Scientist: The target is molybdenum cofactor biosynthesis protein B, and the binder is a nanobody, numbered sequentially along its chain.
Target: MRDHRKASAGGQATFAVITSSDSRTERTDESGRVATALLEGAGHRSLGRLLVPNSEGKLRAAIRGGWRRGADLVVVTGGTGAGPRDVSVQAARACADREMEGFGELFRLLSWREIGSAAMLSRAFLGLRSGRAVCVTPGSPKAVSLALRRLIVPELLHLLAQARGPR
Starting binder: QVQLVESGGGLVQAGGSLRLSCAASGYTSSIASMGWFRQAPGKEREGVAAMRLNDGSFLYADSVKGRFTISRDKGKNTVYLQMDSLKPEDTATYYCAAGNGDIWWSDFSQWGQGTQVTVSS

Modelled complex:
Amino acid sequence: MRDHRKASAGGQATFAVITSSDSRTERTDESGRVATALLEGAGHRSLGRLLVPNSEGKLRAAIRGGWRRGADLVVVTGGTGAGPRDVSVQAARACADREMEGFGELFRLLSWREIGSAAMLSRAFLGLRSGRAVCVTPGSPKAVSLALRRLIVPELLHLLAQARGPR
Amino acid sequence: QVQLVESGGGLVQAGGSLRLSCAASGYTSSIASMGWFRQAPGKEREGVAAMRLNDGSFLYADSVKGRFTISRDKGKNTVYLQMDSLKPEDTATYYCAAGNGDIWWSDFSQWGQGTQVTVSS
Repeated sequence: MRDHRKASAGGQATFAVITSSDSRTERTDESGRVATALLEGAGHRSLGRLLVPNSEGKLRAAIRGGWRRGADLVVVTGGTGAGPRDVSVQAARACADREMEGFGELFRLLSWREIGSAAMLSRAFLGLRSGRAVCVTPGSPKAVSLALRRLIVPELLHLLAQARGPR
Repeated sequence: QVQLVESGGGLVQAGGSLRLSCAASGYTSSIASMGWFRQAPGKEREGVAAMRLNDGSFLYADSVKGRFTISRDKGKNTVYLQMDSLKPEDTATYYCAAGNGDIWWSDFSQWGQGTQVTVSS
């Protein structure tokens, strides 16, 4: 029997974090720093943390750029509300050729426990392309922690192994 | 041809601050991004902070952890690195760098001569 979780347990992924915001600076980007700390704490290697304006084109270029430079995972925080400048999910979806819909479902289920019906307004996305992943979370430290600690970190290496085919 | 001149390095006590500046001259119309790298003795050169000059995007290394800020002068090809809460681990030669395309560390191809930053405990 092949155990995908066991096969990936000792590995390391490379990641980048992108914060989508028109206003945050490196100093005020708490959610980006939380994302970085959680992934580094799980043994993964960072390529750095980008701050990118709320522009779908710039976000797509940043996601693809991170993948080209060796990121196995790109995490995008912010830009997930209902407003016209909230384009992060659209950007990530345009880069991916496969969505893992269960991520968003579970994120909102867990979020429901914290914020009730407001979870309906929280968009989250996990997509794949060519054995690499992009994950979009809302831009609060709590939302980042929920998505990464509870869902992405436990399954990341397993997800990547499956995305790249049988061992 | 682009020339990059760094200034502002020096000796500072731990907890202190320094502001580095880098002026670009020569054929600067091709510069799309500018950034800062550093190299401590016996270590590989590593990226610190970078920015795209015209689109509001920034890249930061995780090691700076909110202590360093890159900025620029409007209308000039001069970038700054504000370094606060300095630690002895920040001791290195700091290099200004320029690139003509993207913002990632591997996209920088033109380099200044470097300025020394020494942080004493």
Where is the site?

Colleague: It spans the target's strand from Arg49 to Val52, the adjoining loops, and nearby helices carrying Glu26, Arg27, Lys58 and Arg69. Every structure and binding outcome here comes from prediction, not measurement.

Scientist: Should I prioritize L59I when choosing which binders to make?

Colleague: No, predicted binding falls sharply. The binder's Leu59, in CDR2, rests against the target's Gly48 and Leu50, but with isoleucine no reliable complex emerges. Both are equally greasy, so shape probably matters: isoleucine branches right beside the backbone. We keep the starting design as the parent sequence.

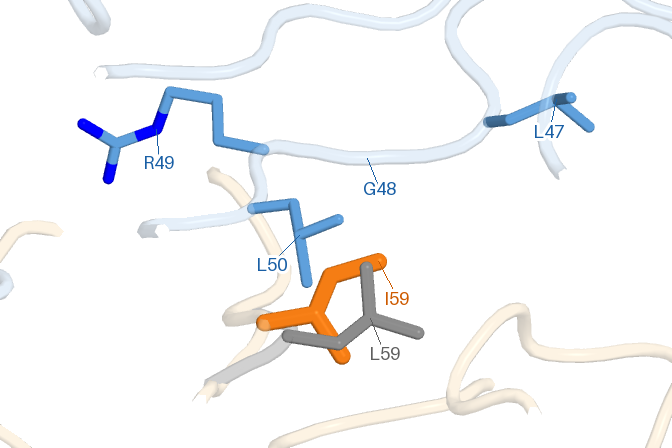
L59I beside target Leu47 to Leu50, with the old side chain gray, the new one orange and target residues blue. Dashes in these pictures mark polar contacts in a single prediction; some don't hold up in repeat predictions, and the text doesn't count them.

Scientist: What does G56K/F58Q/W104Q do to affinity?

Colleague: It greatly reduces predicted affinity. In the parent sequence, Gly56 grazes target Leu51 and Pro53, Phe58 makes a backbone hydrogen bond with Leu51, and CDR3's Trp104 lies against target Ala16, Leu50, Gly65, Gly66 and Arg69. The mutant has no dependable pose. Losing aromatic surface may hurt, but the changes can't be separated.

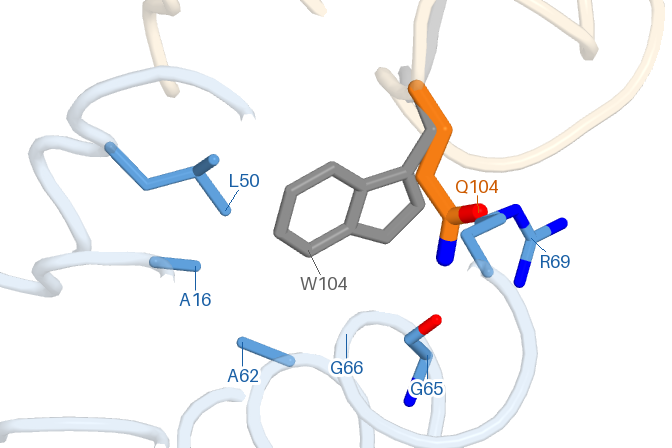
W104Q laid onto the parent's pose, near target Ala16, Leu50, Gly65, Gly66 and Arg69.

Scientist: Does S57T/F58T improve binding, or is it a liability?

Colleague: It's a serious predicted liability. The binder's Ser57 brushes target Leu51, Val52 and Pro53, just beside where Phe58 pairs with that strand. With both turned to threonine, the placement becomes uncertain, and this mutant alone can't say which is responsible.

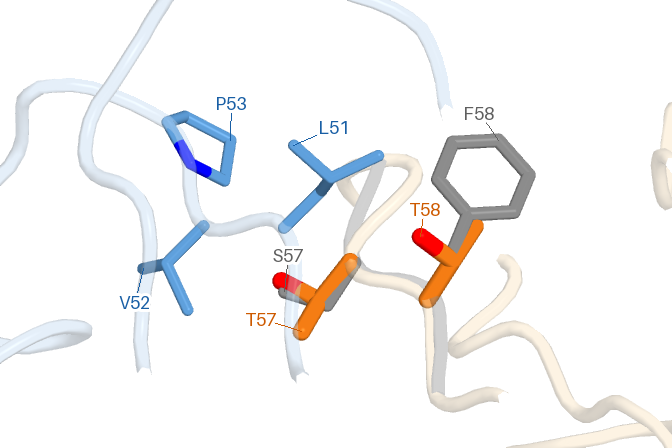
S57T and F58T beside target Leu51, Val52 and Pro53.

Scientist: Could W104L cost the binder some of its grip?

Colleague: Yes, the modelled grip loosens drastically, leaving no convincing pose. Tryptophan's broad rings cover the target's Ala16 and Leu50 and reach the helix at Gly65 and Gly66, where the absence of side chains allows a close approach. Leucine is hydrophobic too, but presumably too small to span that surface.

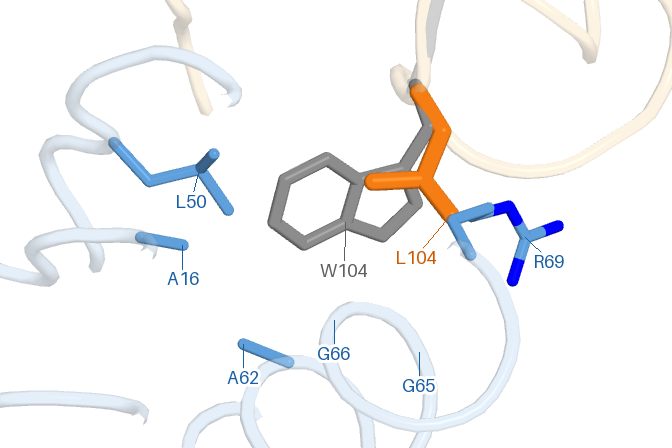
W104L laid onto the parent's pose, near target Ala16, Leu50, Gly65, Gly66 and Arg69.

Scientist: Is binding preserved with F58T alone?

Colleague: No, it's predicted to be much reduced, so this change suffices to unsettle the complex. The binder's Phe58 bonds to target Leu51 through its backbone, which threonine could also do, so that contact doesn't explain the loss. The ring may shield the pairing or support CDR2's shape.

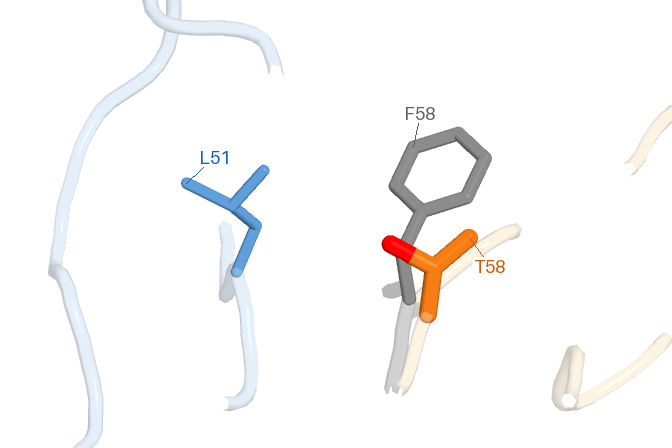
F58T beside target Leu51.

Scientist: Is S57E/L59I/I103T a better binder than the parent sequence?

Colleague: No, it's predicted to be far poorer, with no settled pose. It puts a charge where Ser57 skims the target's strand and alters Leu59 and Ile103, which both lean on target Leu50. Since L59I is damaging by itself, we learn little about the other two.

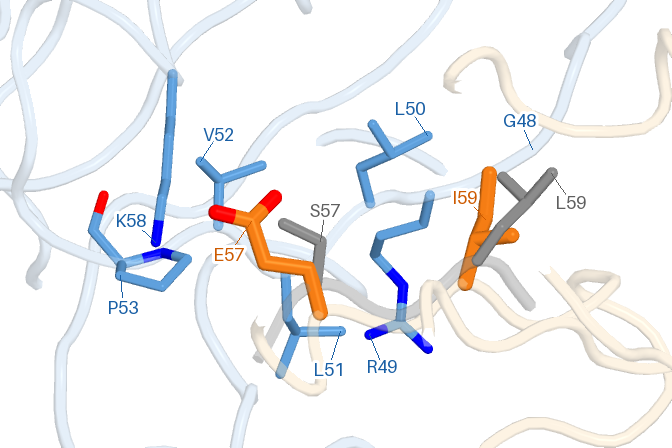
L59I and S57E laid onto the parent's pose, near target Gly48 to Pro53 and Lys58.

Scientist: Should D55V/D102K/W104Y go high on my list?

Colleague: No, expected binding drops steeply and the docking becomes unreliable. The binder's Asp55 lies against target Lys58, with a backbone hydrogen bond, while Asp102 sits at the fringe of target Arg68 and Arg69. The mutant removes both acids, puts lysine near those arginines and shrinks the ring at 104. Any of these could contribute.

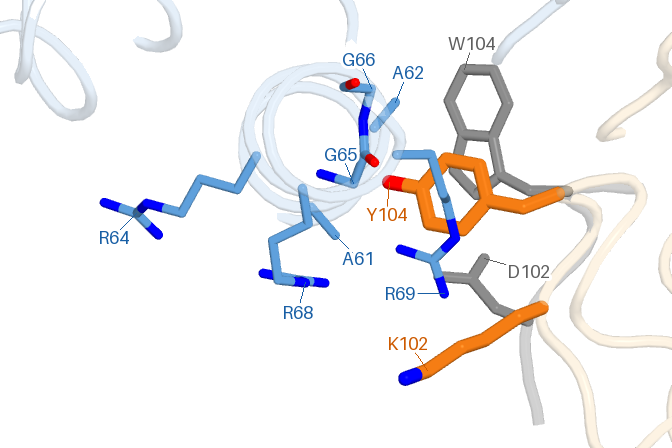
W104Y and D102K laid onto the parent's pose, near target Gly65, Gly66, Arg68 and Arg69.

Scientist: How does G56S/W104R affect affinity?

Colleague: Predicted affinity is much lower, and no clear pose remains. Serine adds a small side chain near target Leu51 and Pro53. Arginine replaces the binder's tryptophan with a positive charge on a largely nonpolar patch beside target Arg69. I suspect the arginine, given W104L, though it isn't isolated here.

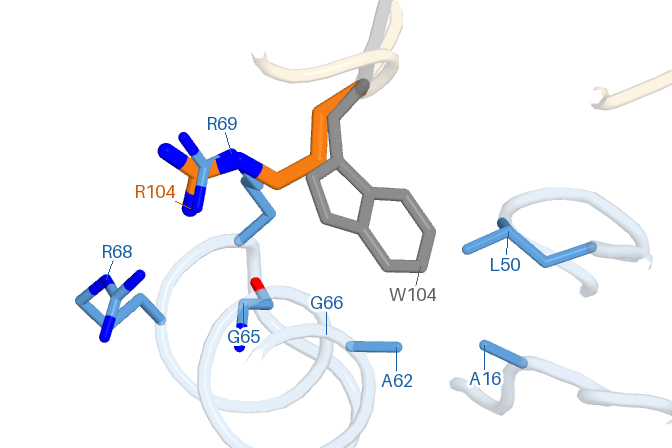
W104R laid onto the parent's pose, near target Ala16, Leu50, Arg68 and Arg69.

Scientist: Is D55G/L59W/S106T an improvement or a liability?

Colleague: A major liability in the prediction. Glycine strips away the side chain facing target Lys58, tryptophan may crowd Leu59's place over target Gly48 and Leu50, and the binder's Ser106 has only a glancing contact with target Arg69. Without a trustworthy pose or separate changes, the cause stays open.

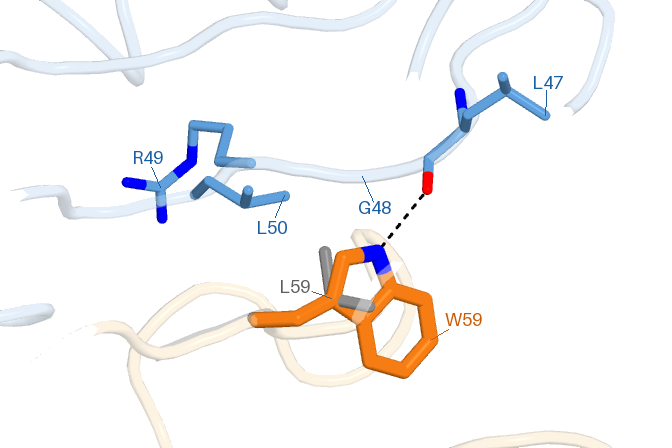
L59W beside target Leu47 to Leu50.

Scientist: Could S33A weaken the binder's hold?

Colleague: No, the predicted hold tightens. Neither serine nor alanine at this CDR1 position keeps a steady contact with the target, and the binder's Gly66 even loses its backbone hydrogen bond to target Arg27. The contacts don't explain the gain; perhaps alanine helps settle the binder's own loops. S33A joins the parent sequence.

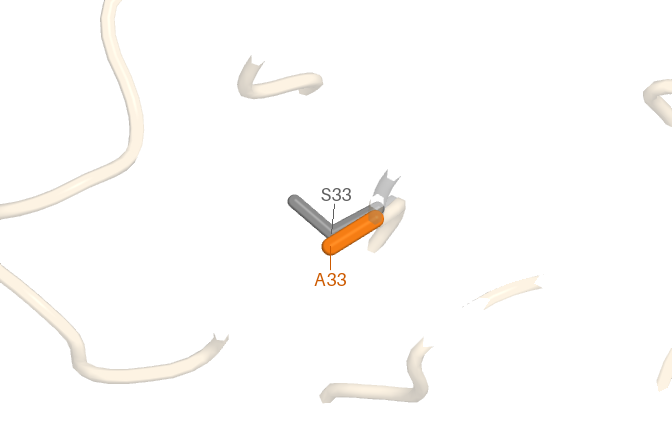
S33A, with no target residue close enough to be drawn.

Scientist: Does binding survive I103E?

Colleague: No, modelled binding is greatly reduced. The binder's Ile103 sits against target Leu50, whereas the glutamate mutant finds no secure placement. Pressing a carboxylate against leucine would mean shedding water with little in return, which plausibly explains it.

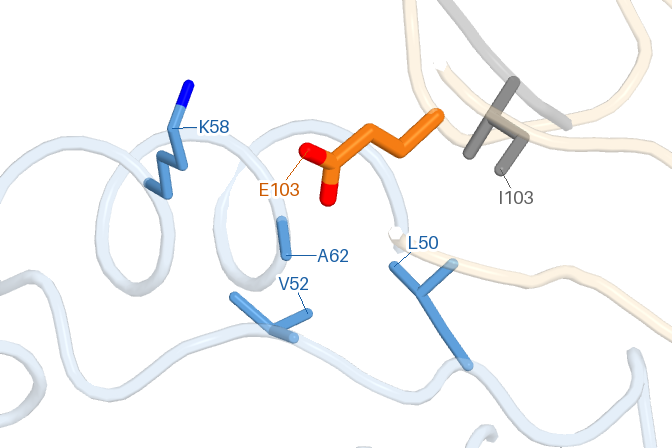
I103E near target Leu50, Val52, Lys58 and Ala62.

Scientist: Does D107R bind better than the parent sequence?

Colleague: No, it's expected to bind far worse. The binder's Asp107 forms a salt bridge with target Arg69, and with arginine there the pose is no longer credible. Reversing the charge likely turns attraction into repulsion, with target Arg68 also nearby.

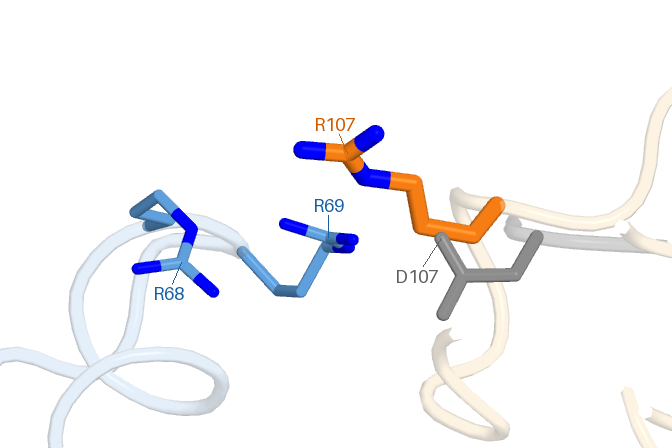
D107R beside target Arg68 and Arg69.

Scientist: Should I give D55W/D107E priority?

Colleague: No, predicted binding falls a long way, without a reliable complex. Tryptophan puts bulk in place of the acid beside target Lys58. Glutamate keeps the charge facing target Arg69, but its extra length might misplace the salt bridge. Either change, or both, could be responsible.

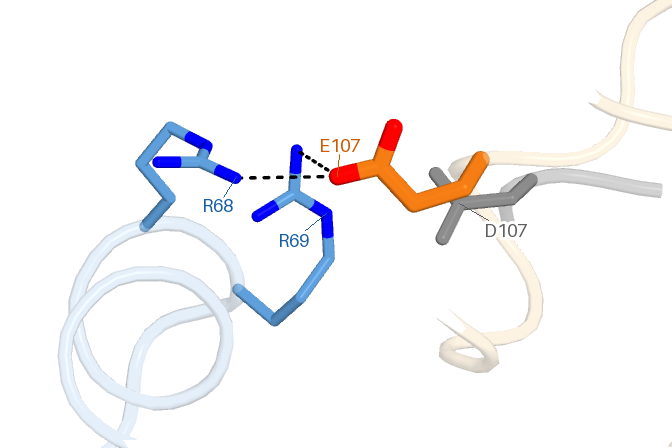
D107E beside target Arg68 and Arg69.

Scientist: What happens to affinity with G56D/S57T?

Colleague: Predicted affinity rises greatly. The binder's Asp56 only grazes target Leu51 and Pro53, as glycine did, and Thr57 adds Leu50 to serine's light contacts with Leu51 through Pro53. Nearby, the binder's Asp55 trades its backbone hydrogen bond to target Lys58 for a salt bridge, and Leu59 now also meets target Arg49.

Scientist: So what accounts for that?

Colleague: Possibly CDR2 seats better along the strand, since threonine favors an extended backbone and aspartate suits turns. Neither change can take the credit alone, though it suggests F58T was the trouble in S57T/F58T. Both enter the parent sequence.

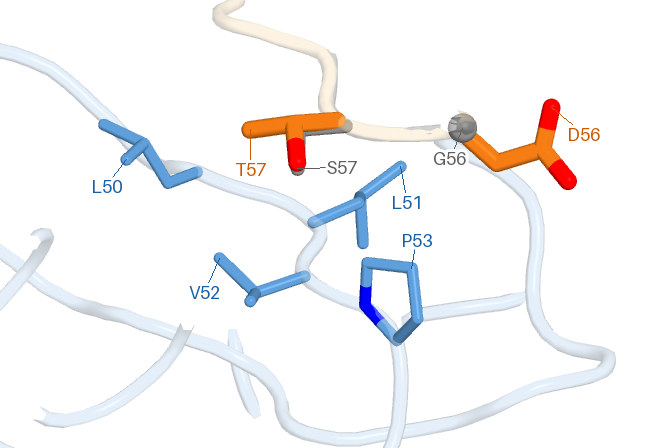
G56D and S57T beside target Leu50 to Pro53.

Scientist: Does R52K/L53V/G101D help binding or hinder it?

Colleague: It improves predicted binding. The binder's positions 52 and 53 make no lasting target contact before or after. Gly101 made none either, but Asp101 forms a salt bridge with target Arg69. Another acid facing that arginine is a plausible reason, although the CDR2 changes could help indirectly. All three are carried forward.

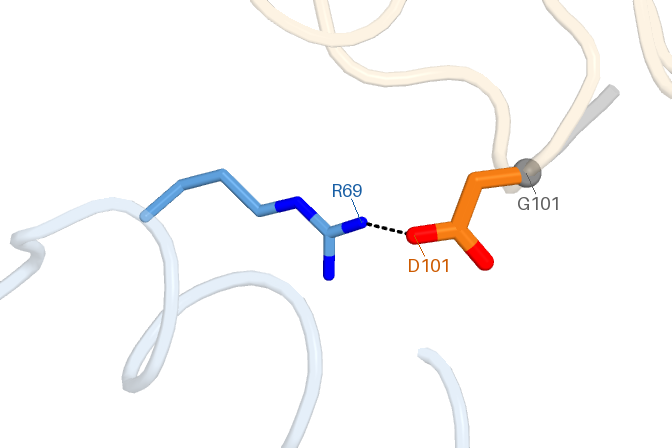
G101D beside target Arg69.

Scientist: Could D56Y/L59S/W105V loosen the grip?

Colleague: Yes, the computed grip is much weaker and the pose uncertain. Tyrosine adds bulk near target Leu51 and Pro53. Serine gives up most of the surface Leu59 lays on target Gly48 through Leu50, and valine's side chain can't replace Trp105's hydrogen bond to the backbone of target Leu47. Their shares are unknown, and the parent sequence stands.

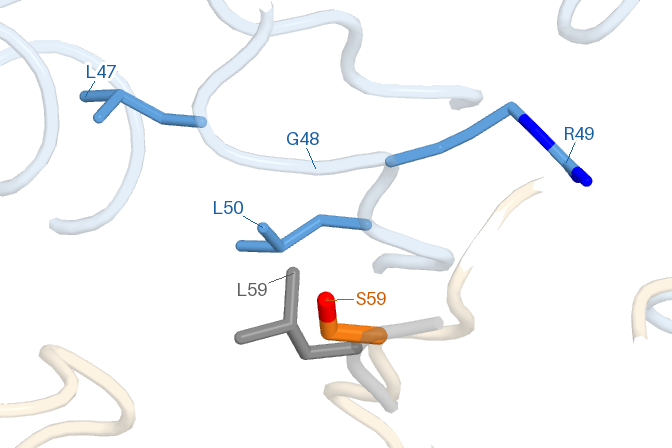
L59S laid onto the parent's pose, near target Leu47 to Leu50.

Scientist: Is binding preserved in D55E/L59E/W104L?

Colleague: No, it's predicted to fall heavily, with no believable pose. The binder's Asp55, now simply resting against target Lys58, gets longer, and Leu59 becomes a charge beside target Leu50. W104L, damaging alone in the starting design, again shrinks the cover over target Ala16 and the glycines. It may suffice to explain the loss.

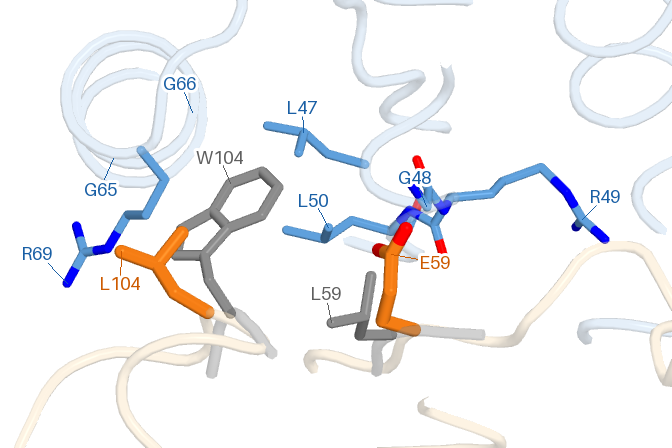
W104L and L59E laid onto the parent's pose, near target Leu47 to Leu50, Gly65, Gly66 and Arg69.

Scientist: Which design is best overall?

Colleague: The one carrying S33A/R52K/L53V/G56D/S57T/G101D. It has a confidently modelled interface and is predicted to bind far better than the starting design.
Final binder: QVQLVESGGGLVQAGGSLRLSCAASGYTSSIAAMGWFRQAPGKEREGVAAMKVNDDTFLYADSVKGRFTISRDKGKNTVYLQMDSLKPEDTATYYCAAGNDDIWWSDFSQWGQGTQVTVSS

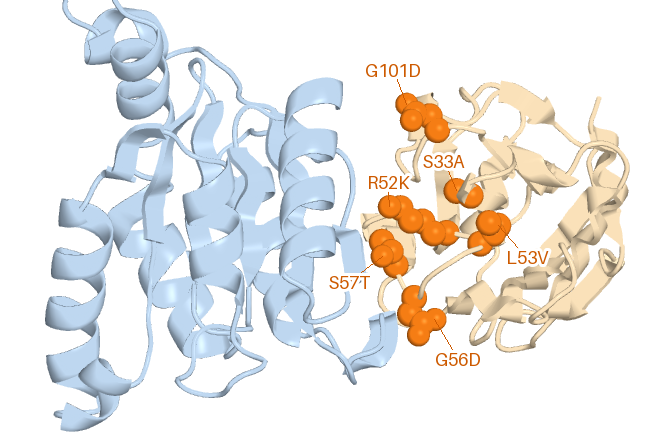
The whole final complex, with the target pale blue, the binder pale orange and side chains that differ from the start as orange spheres.

Scientist: What does this target want from a binder?

Colleague: The predictions favor backbone pairing with its exposed strand, with nonpolar side chains alongside. The binder's Phe58 and Tyr60 bond to target Leu51 and Arg49, Leu59 covers Gly48 through Leu50, and Asp56 with Thr57 suits the approach to that strand. In CDR3, Trp104 spans the patch from target Leu50 to Gly66, and Trp105 bonds to target Leu47.

Around that core, they favor acids facing the target's basic residues: Asp101, Asp102 and Asp107 at Arg69, Asp55 by Lys58, and framework Asp84 at Arg27. They argue against isoleucine at binder position 59, threonine at 58, leucine in place of the broad ring at 104, an acid at 103 beside target Leu50, and a positive charge at 107 facing target Arg69.